# Fitting an antibody Fv to a DUF2249 domain

This site on a DUF2249 domain-containing protein from Mycobacteriaceae posed a mixed chemical problem. Nonpolar side chains lay among charged ones, across helices, strands and loops. A binder had to cover greasy surface while compensating the polar groups it took out of water.

The target sequence: MSEAELDARVLPRSEKHKTIFATFAELAAGESFVLLNDHEPEPLRLEFEREHPGSYGWEDLERGAGRGALWRTRISRLSSTAVPWILTDTTTTGDGTARSS

The starting Fv: VH: EVQLQESGPSLVKPSQTLSLTCSVTGDSITNHHWSWIRKFPGNKLEYMGYILYSGGTEYHPSLKSRISITRDTSKNQHYLQLSSVTTEDTATYYCANPFRSYWGEGTLVTVSA VL: DIVLTQSPATLSVTPGDSVSLSCRASQSTLLTFHWYQQKSHESPRLLIKYAKILQSGIPSRFSGSGSGTDFTLSINSVETEDFGMYFCQQASNSPYTFGGGTKLEIK

The two are predicted to dock like this:
Amino acid sequence: MSEAELDARVLPRSEKHKTIFATFAELAAGESFVLLNDHEPEPLRLEFEREHPGSYGWEDLERGAGRGALWRTRISRLSSTAVPWILTDTTTTGDGTARSS
Amino acid sequence: EVQLQESGPSLVKPSQTLSLTCSVTGDSITNHHWSWIRKFPGNKLEYMGYILYSGGTEYHPSLKSRISITRDTSKNQHYLQLSSVTTEDTATYYCANPFRSYWGEGTLVTVSA
Amino acid sequence: DIVLTQSPATLSVTPGDSVSLSCRASQSTLLTFHWYQQKSHESPRLLIKYAKILQSGIPSRFSGSGSGTDFTLSINSVETEDFGMYFCQQASNSPYTFGGGTKLEIK
């Protein structure tokens, strides 16, 4: 069994971001995947910090040297004790139930 | 409109090198990654490898010792070379970006004495 | 290598039938799992990306579902132009692999 990989170098540019975050959303707590990239993914890490504070792990497995070099990063889903924000198609107006956004 | 066309010999002798060209029109080859995929008799598909728009390559481990994928951006072409072929390399060869549904028409290559 | 096992190998149906094609992976895959159609004398065509995203130009009678190791391509009310080969493909781990295919044929 090999650790699952997501190779951003072969994804269409318009699909990279949504595929990375959709892949993370499919992880159970304690699961991870390895992102392959051709540059340092610091902007992506900052986005993970903004969108999933305290609930993601980030481990450099291989750091590239210069443009085009391979970067391998393990991205993990940490504990599921935090309640995820979910955009709902309905708004609570008086019954006290809602799906949060 | 992106179009891909394979060209090269249809018959290759065992132990020789199979060389194919993929000619691309409708876009620059530097805007995409490009793959070689082959279909064996019996409808089995094999993802042979690909060249990234940076020029880096990835190959199927079983082919790594005898495969080379290259490109010439001035001709808007990319190439497959597969050395030391045997009859087990008989297949229809496609150049493709399958994730954008870009496929060539395929070219049958027969390896026979 | 991740082995993809497609079943059944051949599926004989009458136009108008609804069918499901199975693809089972030898280990869990990520969302980078795709379905292709190849009709006689044509090149493959991408139907479904990321397990369930229908591609532009593909009829809405096609749909994909599943995750992990079990994936399904469904065709609601098969039409005559749907006969041909169907292949699943994973791009989660190198080398990328295809399933052995399911032939959809007229009964």

All structures and binding effects here were inferred by computation rather than observed. Binder residues carry HC or LC for heavy or light chain, and unprefixed residues belong to the target. Numbering is sequential along each chain, not by an antibody scheme. A script chose the swaps, and each variant was compared with the template, the best design up to that point.

## HC H33Y

HC H33, in CDR-H1, rested against the target's V10. My read of the prediction for HC H33Y was that affinity probably did not change, so the template stayed.

Tyrosine covered the same valine, while HC F99 gained contact with L11 and LC Y50 lost its packing against E15. Either ring apparently served this small nonpolar side chain.

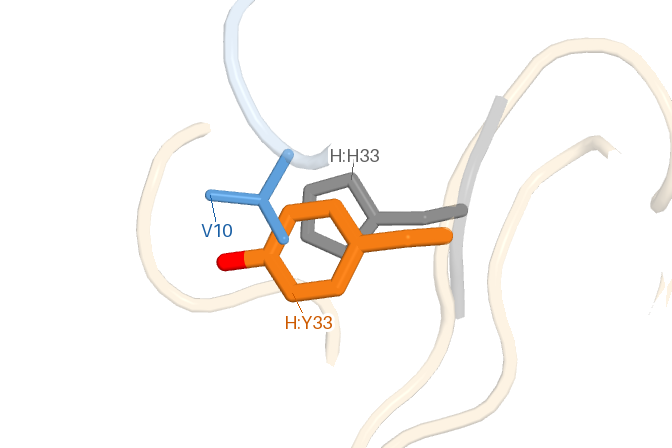
HC H33Y beside target V10, with the old side chain gray, the new one orange and the target blue. Each close-up shows one of several predicted models, with close polar atoms joined by dashes; only those that persist from model to model count as bonds in the text.

## HC L52Q, HC Y53Q and HC F99W

In CDR-H2, HC L52 lay against R9, and HC Y53 grazed R9, R13, K16 and D38. HC F99, in CDR-H3, covered V10. With the three swaps in place, the binder was predicted to underperform the template.

HC Q52 still met R9, HC Q53 had no lasting partner, and HC W99 added a hydrogen bond to the V10 backbone. Further hydrogen bonds linked HC Y50 to R9 and LC Y96 to D7. These bonds may not have repaid the cost of shedding water, but no single swap could be blamed.

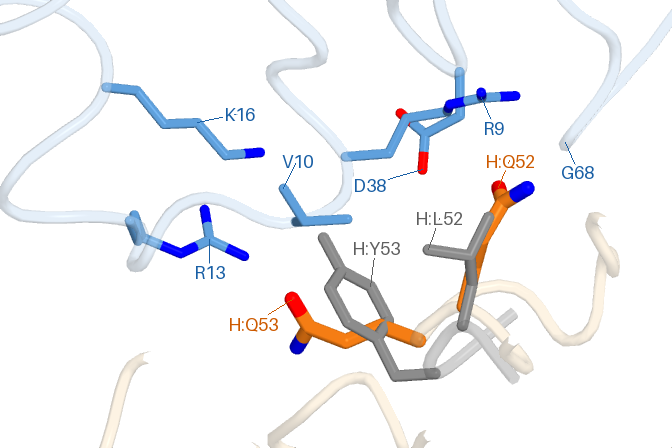
HC L52Q and HC Y53Q with target R9, R13, K16 and D38.

## LC Y96L

LC Y96, in CDR-L3, only brushed D7 and V10. Predicted binding under LC Y96L was severely impaired.

The variant could not be placed reliably on the target, leaving no contacts to read. The ring may have supported neighbouring loops, since this part of CDR-L3 usually lies where the two chains meet.

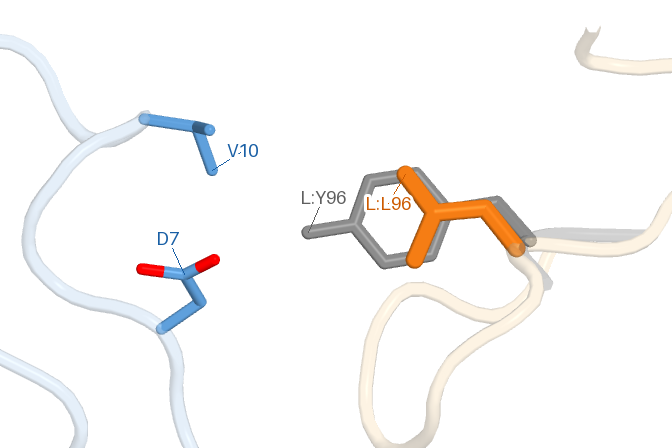
LC Y96L with target D7 and V10.

## LC L31F, LC T32V and LC N93K

In CDR-L1, LC L31 sat against the helix at A22 and E26, while LC T32 skimmed L6, L11 and T19. LC N93, in CDR-L3, hydrogen-bonded to S2 and the E3 backbone. In this variant, the modelled interaction was weakened.

No dependable pose emerged. Lysine could not reproduce an amide's pairing of donor and acceptor, and phenylalanine may have crowded the helix, but the effects were not separated.

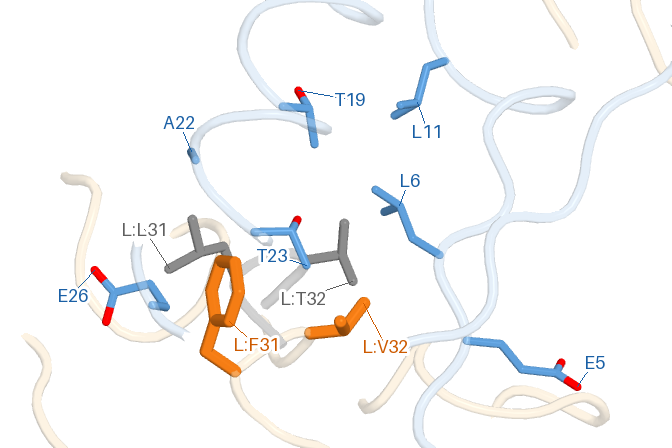
LC L31F and LC T32V with target L6, L11, T19, A22 and E26.

## HC N31S, HC H33Y and LC T32N

HC N31, in CDR-H1, had no stable target contact, HC H33 covered V10, and LC T32 lightly touched L6, L11 and T19. Benchmarked against the template, this variant ranked higher for predicted binding, and all three swaps were carried forward.

LC N32 hydrogen-bonded to the backbone of E5 in a target strand. HC S31 remained unengaged and HC Y33 stayed on V10. LC L30 traded E5 and T23 for L27, and LC K49 lost its packing against E15. The backbone bond was a plausible source of the gain, given that HC H33Y alone had tied, but LC T32N was never isolated.

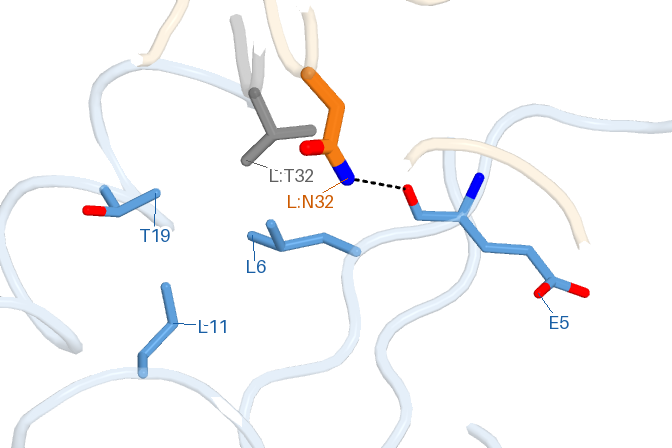
LC T32N with target E5, L6, L11 and T19.

## LC L31I

LC L31 still leaned on A22 and E26. For its branched isomer, I read the prediction as probably no real difference, and leucine was retained.

LC I31 reached T23 as well as both earlier partners. That extra helix contact brought no evident benefit on this template.

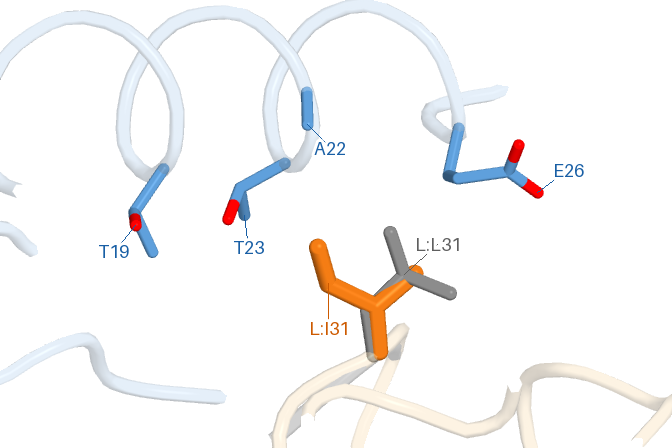
LC L31I with target T19, A22, T23 and E26.

## HC L52I

HC L52 lay alongside R9, whose charged tip sits on a nonpolar stem. With HC L52I in place, the binder fell short of the template in computed binding.

Isoleucine also touched R9, so the contacts did not explain the loss. Branching closer to the backbone may have suited the loop less well.

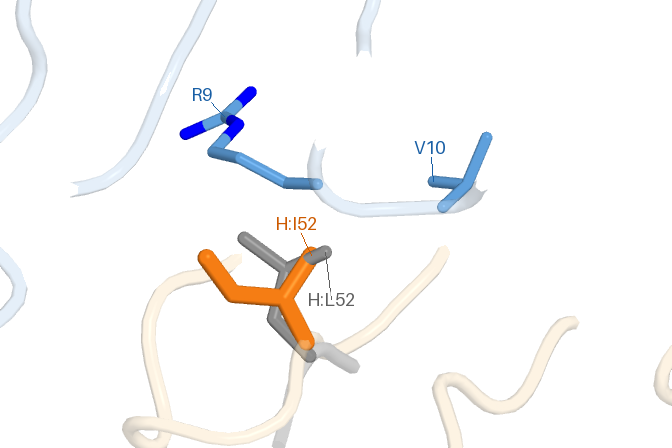
HC L52I with target R9 and V10.

## LC N32G, LC S92P and LC Y96T

LC N32 and LC S92 both hydrogen-bonded to the E5 backbone, with the CDR-L3 serine also pairing main chain to main chain. LC Y96 grazed D7. Binding under these swaps was predicted to be greatly impaired.

No trustworthy complex was obtained. Glycine removed the amide side chain, proline lacked both a hydroxyl and a backbone NH, and threonine removed the ring. Any of these could have contributed.

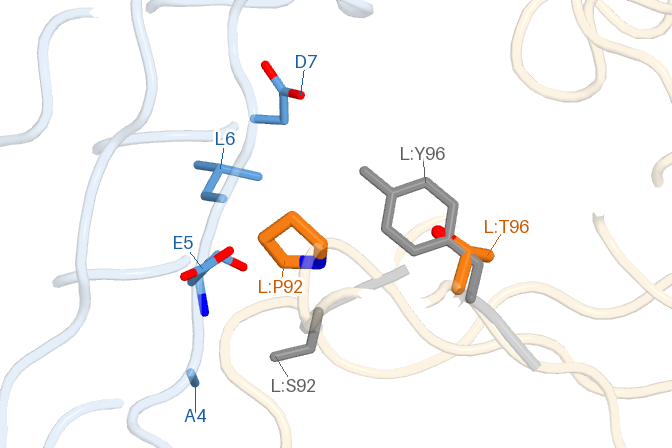
LC S92P and LC Y96T, overlaid on the template's pose, with target A4, E5, L6 and D7.

## LC Y96K

LC Y96 lay just within reach of the acidic D7. In the LC Y96K variant, the computed interaction was weakened.

Lysine formed no salt bridge, nor any other persistent target contact. A nearby opposite charge was evidently not enough, and as with leucine, the missing ring was a likely cost.

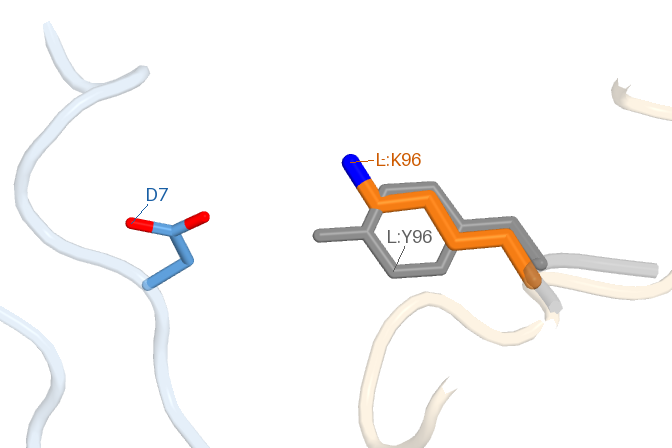
LC Y96K with target D7.

## HC E58Y, LC L31I and LC Y96W

HC E58, in CDR-H2, formed a salt bridge with R9. LC L31 met A22 and E26, and LC Y96 brushed D7. Set against the template, the variant ranked about equally for predicted binding and was not adopted.

HC Y58 lost hold of R9, while LC I31 added T23, LC W96 settled against V10, and HC Y53 hydrogen-bonded to D38. These gains may have offset the lost bridge. The tie also fitted a preference for an aromatic ring at LC 96.

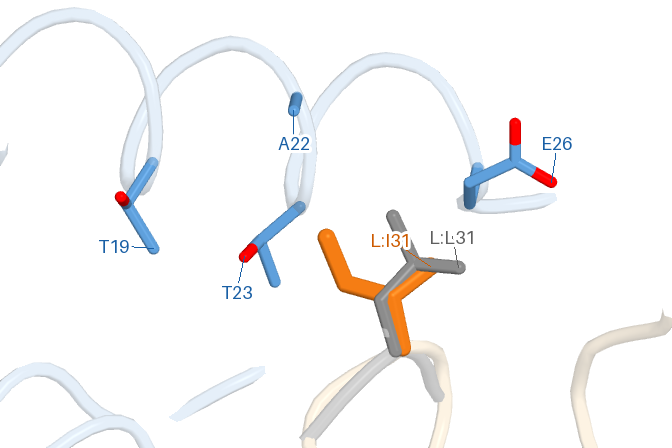
LC L31I with target T19, A22, T23 and E26.

## HC F99L

In this template, HC F99 pressed against L11, P12 and E15. My read of the modelling for HC F99L was a probable gain in affinity, and the variant became the template.

Leucine itself only grazed V10, but HC Y53 gained a hydrogen bond to D38 and LC L30 regained T23. A smaller hydrophobic side chain in CDR-H3 may have let the other loops seat better.

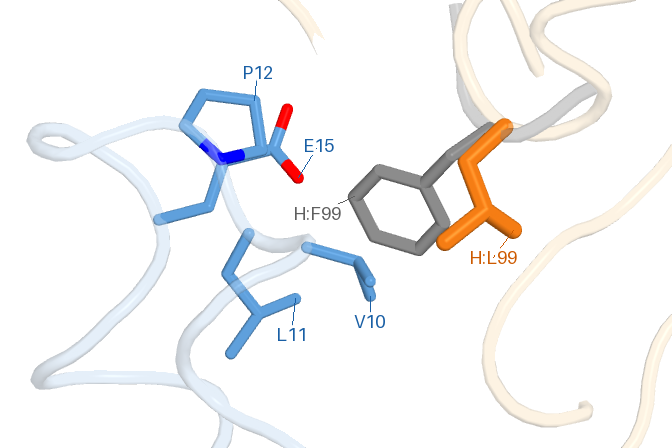
HC F99L with target V10, L11, P12 and E15.

## LC L31N

LC L31 offered nonpolar surface to A22 and E26. With LC L31N in place, the binder was expected to match the template, which was kept.

Asparagine hydrogen-bonded to T23 and stayed against E26. However, LC L30 lost T23 and F33, and LC Y50 lost L6. A polar gain seemed to balance the lost packing.

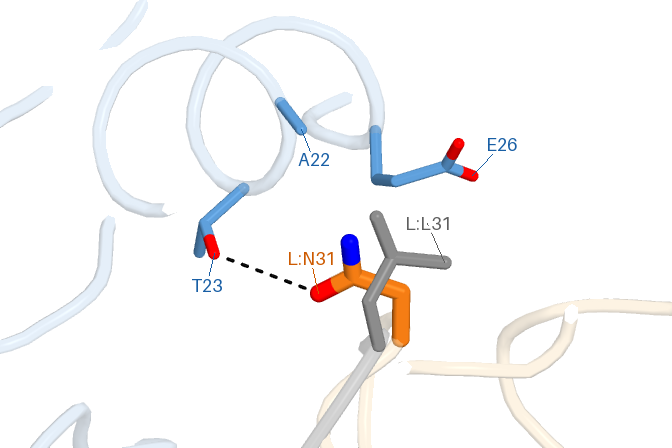
LC L31N with target A22, T23 and E26.

## LC S92M

LC S92 held the target strand through hydrogen bonds to the E5 backbone. Modelled binding under LC S92M was sharply impaired.

The variant had no credible pose. Methionine, unlike proline, kept its backbone NH, so the likelier problems were the lost hydroxyl or too much bulk where two main chains approached closely.

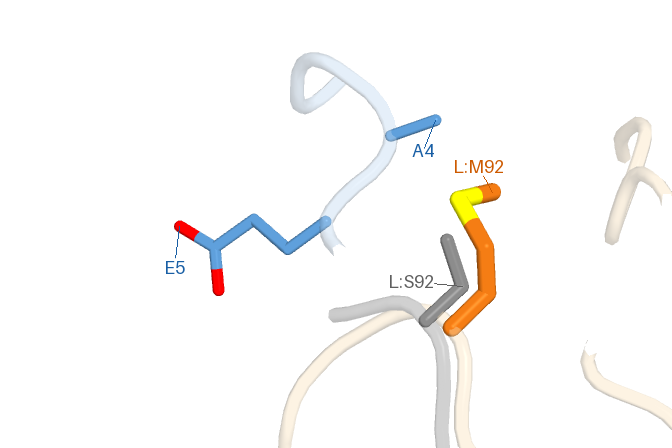
LC S92M with target A4 and E5.

## HC L99A

HC L99 made only glancing contact with V10. In the HC L99A variant, the predicted interaction was greatly weakened.

Alanine grazed V10 too, while LC L30 lost F33 and LC K49 gained packing against E15. These small shifts hardly explained so large a drop. Leucine perhaps filled space that supported CDR-H3, which a methyl group left empty.

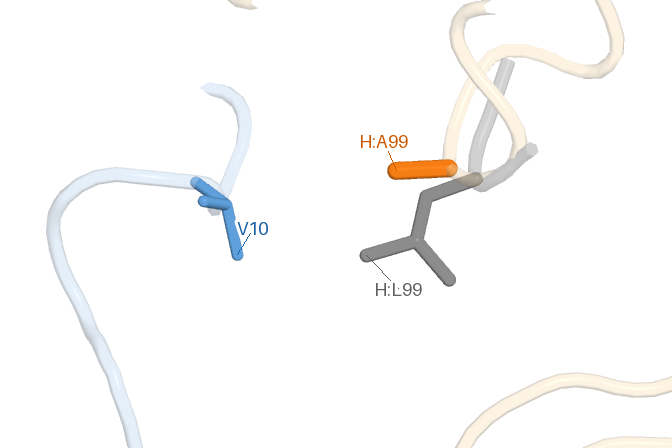
HC L99A with target V10.

## LC L31I on the HC L99 template

LC L31 again lay against A22 and E26. Compared with the template, the LC L31I variant ranked higher for computed binding and was carried forward.

Isoleucine added T23 as before, although a salt bridge between LC K52 and E26 disappeared. Only HC F99L distinguished this template from the one on which the same swap had tied. Altered seating may have made the helix contact more useful, but isoleucine's partners were identical in both cases and did not explain the difference.

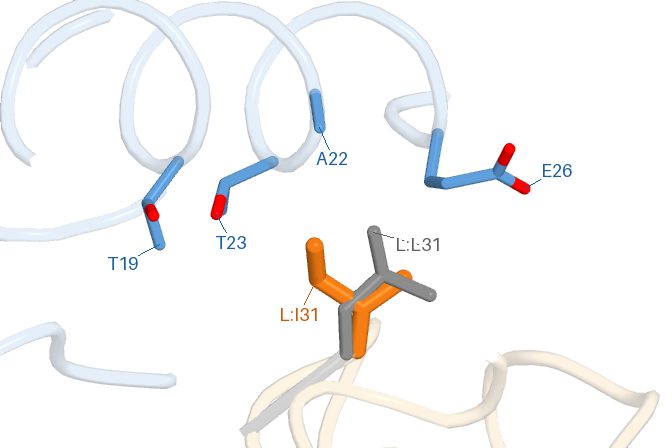
LC L31I with target T19, A22, T23 and E26.

## HC S54N

HC S54, in CDR-H2, had no regular partner on the target. I took the prediction for HC S54N to mean probably no real change in affinity, and serine stayed.

Asparagine hydrogen-bonded to the G68 backbone, and HC R100 came against P12. A bond at the rim, competing with water, was probably worth little.

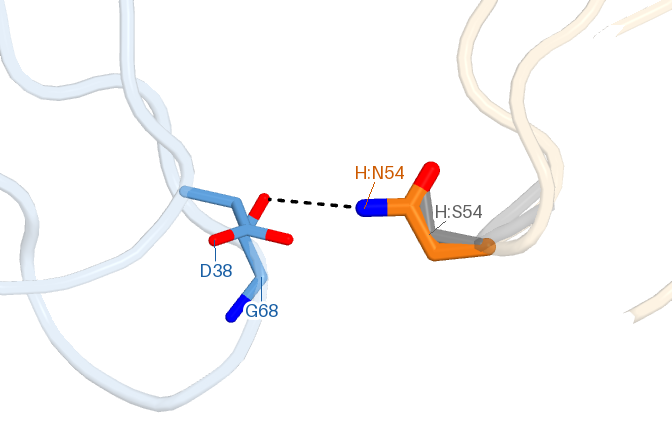
HC S54N with target D38 and G68.

## HC S54N, HC E58S and LC T29I

Neither HC S54 nor LC T29, in CDR-L1, consistently touched the target, whereas HC E58 paired with R9. With these swaps in place, the binder trailed the template in predicted binding and was set aside.

HC N54 merely skimmed D38 and G68, HC S58 and LC I29 were unengaged, and HC R100 again met P12. Since HC S54N alone had tied, the lost salt bridge was the likeliest cause, though LC T29I could not be excluded.

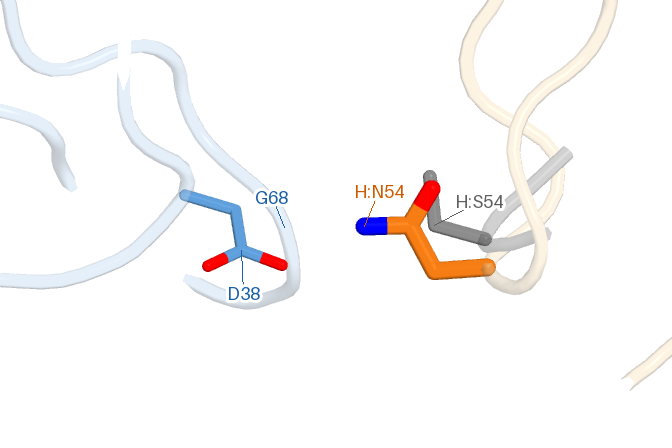
HC S54N with target D38 and G68.

## The resulting design

The best design carried HC N31S, HC H33Y, HC F99L, LC L31I and LC T32N. It was predicted to bind far better than the starting Fv, and its interface was modelled with confidence.

Its sequence: VH: EVQLQESGPSLVKPSQTLSLTCSVTGDSITSHYWSWIRKFPGNKLEYMGYILYSGGTEYHPSLKSRISITRDTSKNQHYLQLSSVTTEDTATYYCANPLRSYWGEGTLVTVSA VL: DIVLTQSPATLSVTPGDSVSLSCRASQSTLINFHWYQQKSHESPRLLIKYAKILQSGIPSRFSGSGSGTDFTLSINSVETEDFGMYFCQQASNSPYTFGGGTKLEIK

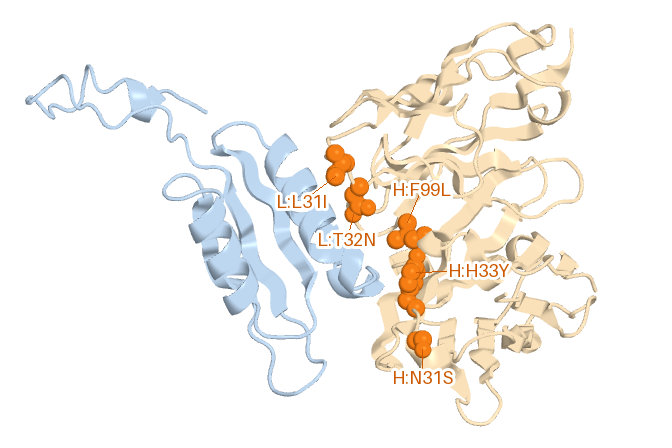
The whole final complex, with the target pale blue, the binder pale orange and side chains that differ from the start as orange spheres.

## What this target wanted from a binder

The predictions favored polar recognition of the target's N-terminal stretch. LC N32 and a small LC S92 bonded to the E5 backbone, with LC N93 at S2 and E3 and LC Q27 at M1 and S2. Beside them, aliphatic side chains fitted well: LC L30 covered A4, T23, L27 and F33, and LC I31 covered A22, T23 and E26, although LC 31 also tolerated asparagine.

Tyrosines supplied much of the remaining surface, with HC Y33 and HC Y50 around V10, LC Y50 on L11 and T19, and hydrogen bonds from HC Y50 to D7 and HC Y53 to D38. R9 was best served by leucine at HC 52 alongside glutamate at HC 58. From the framework, LC K49 paired with E15 and LC S67 bonded to E26.

Two positions mattered more than their slight contacts suggested: the predictions favored an aromatic ring at LC 96 and a medium-sized hydrophobic residue at HC 99. They disfavored methionine at LC 92, leucine or lysine at LC 96, alanine at HC 99, isoleucine at HC 52 and, less certainly, giving up the R9 salt bridge without compensation.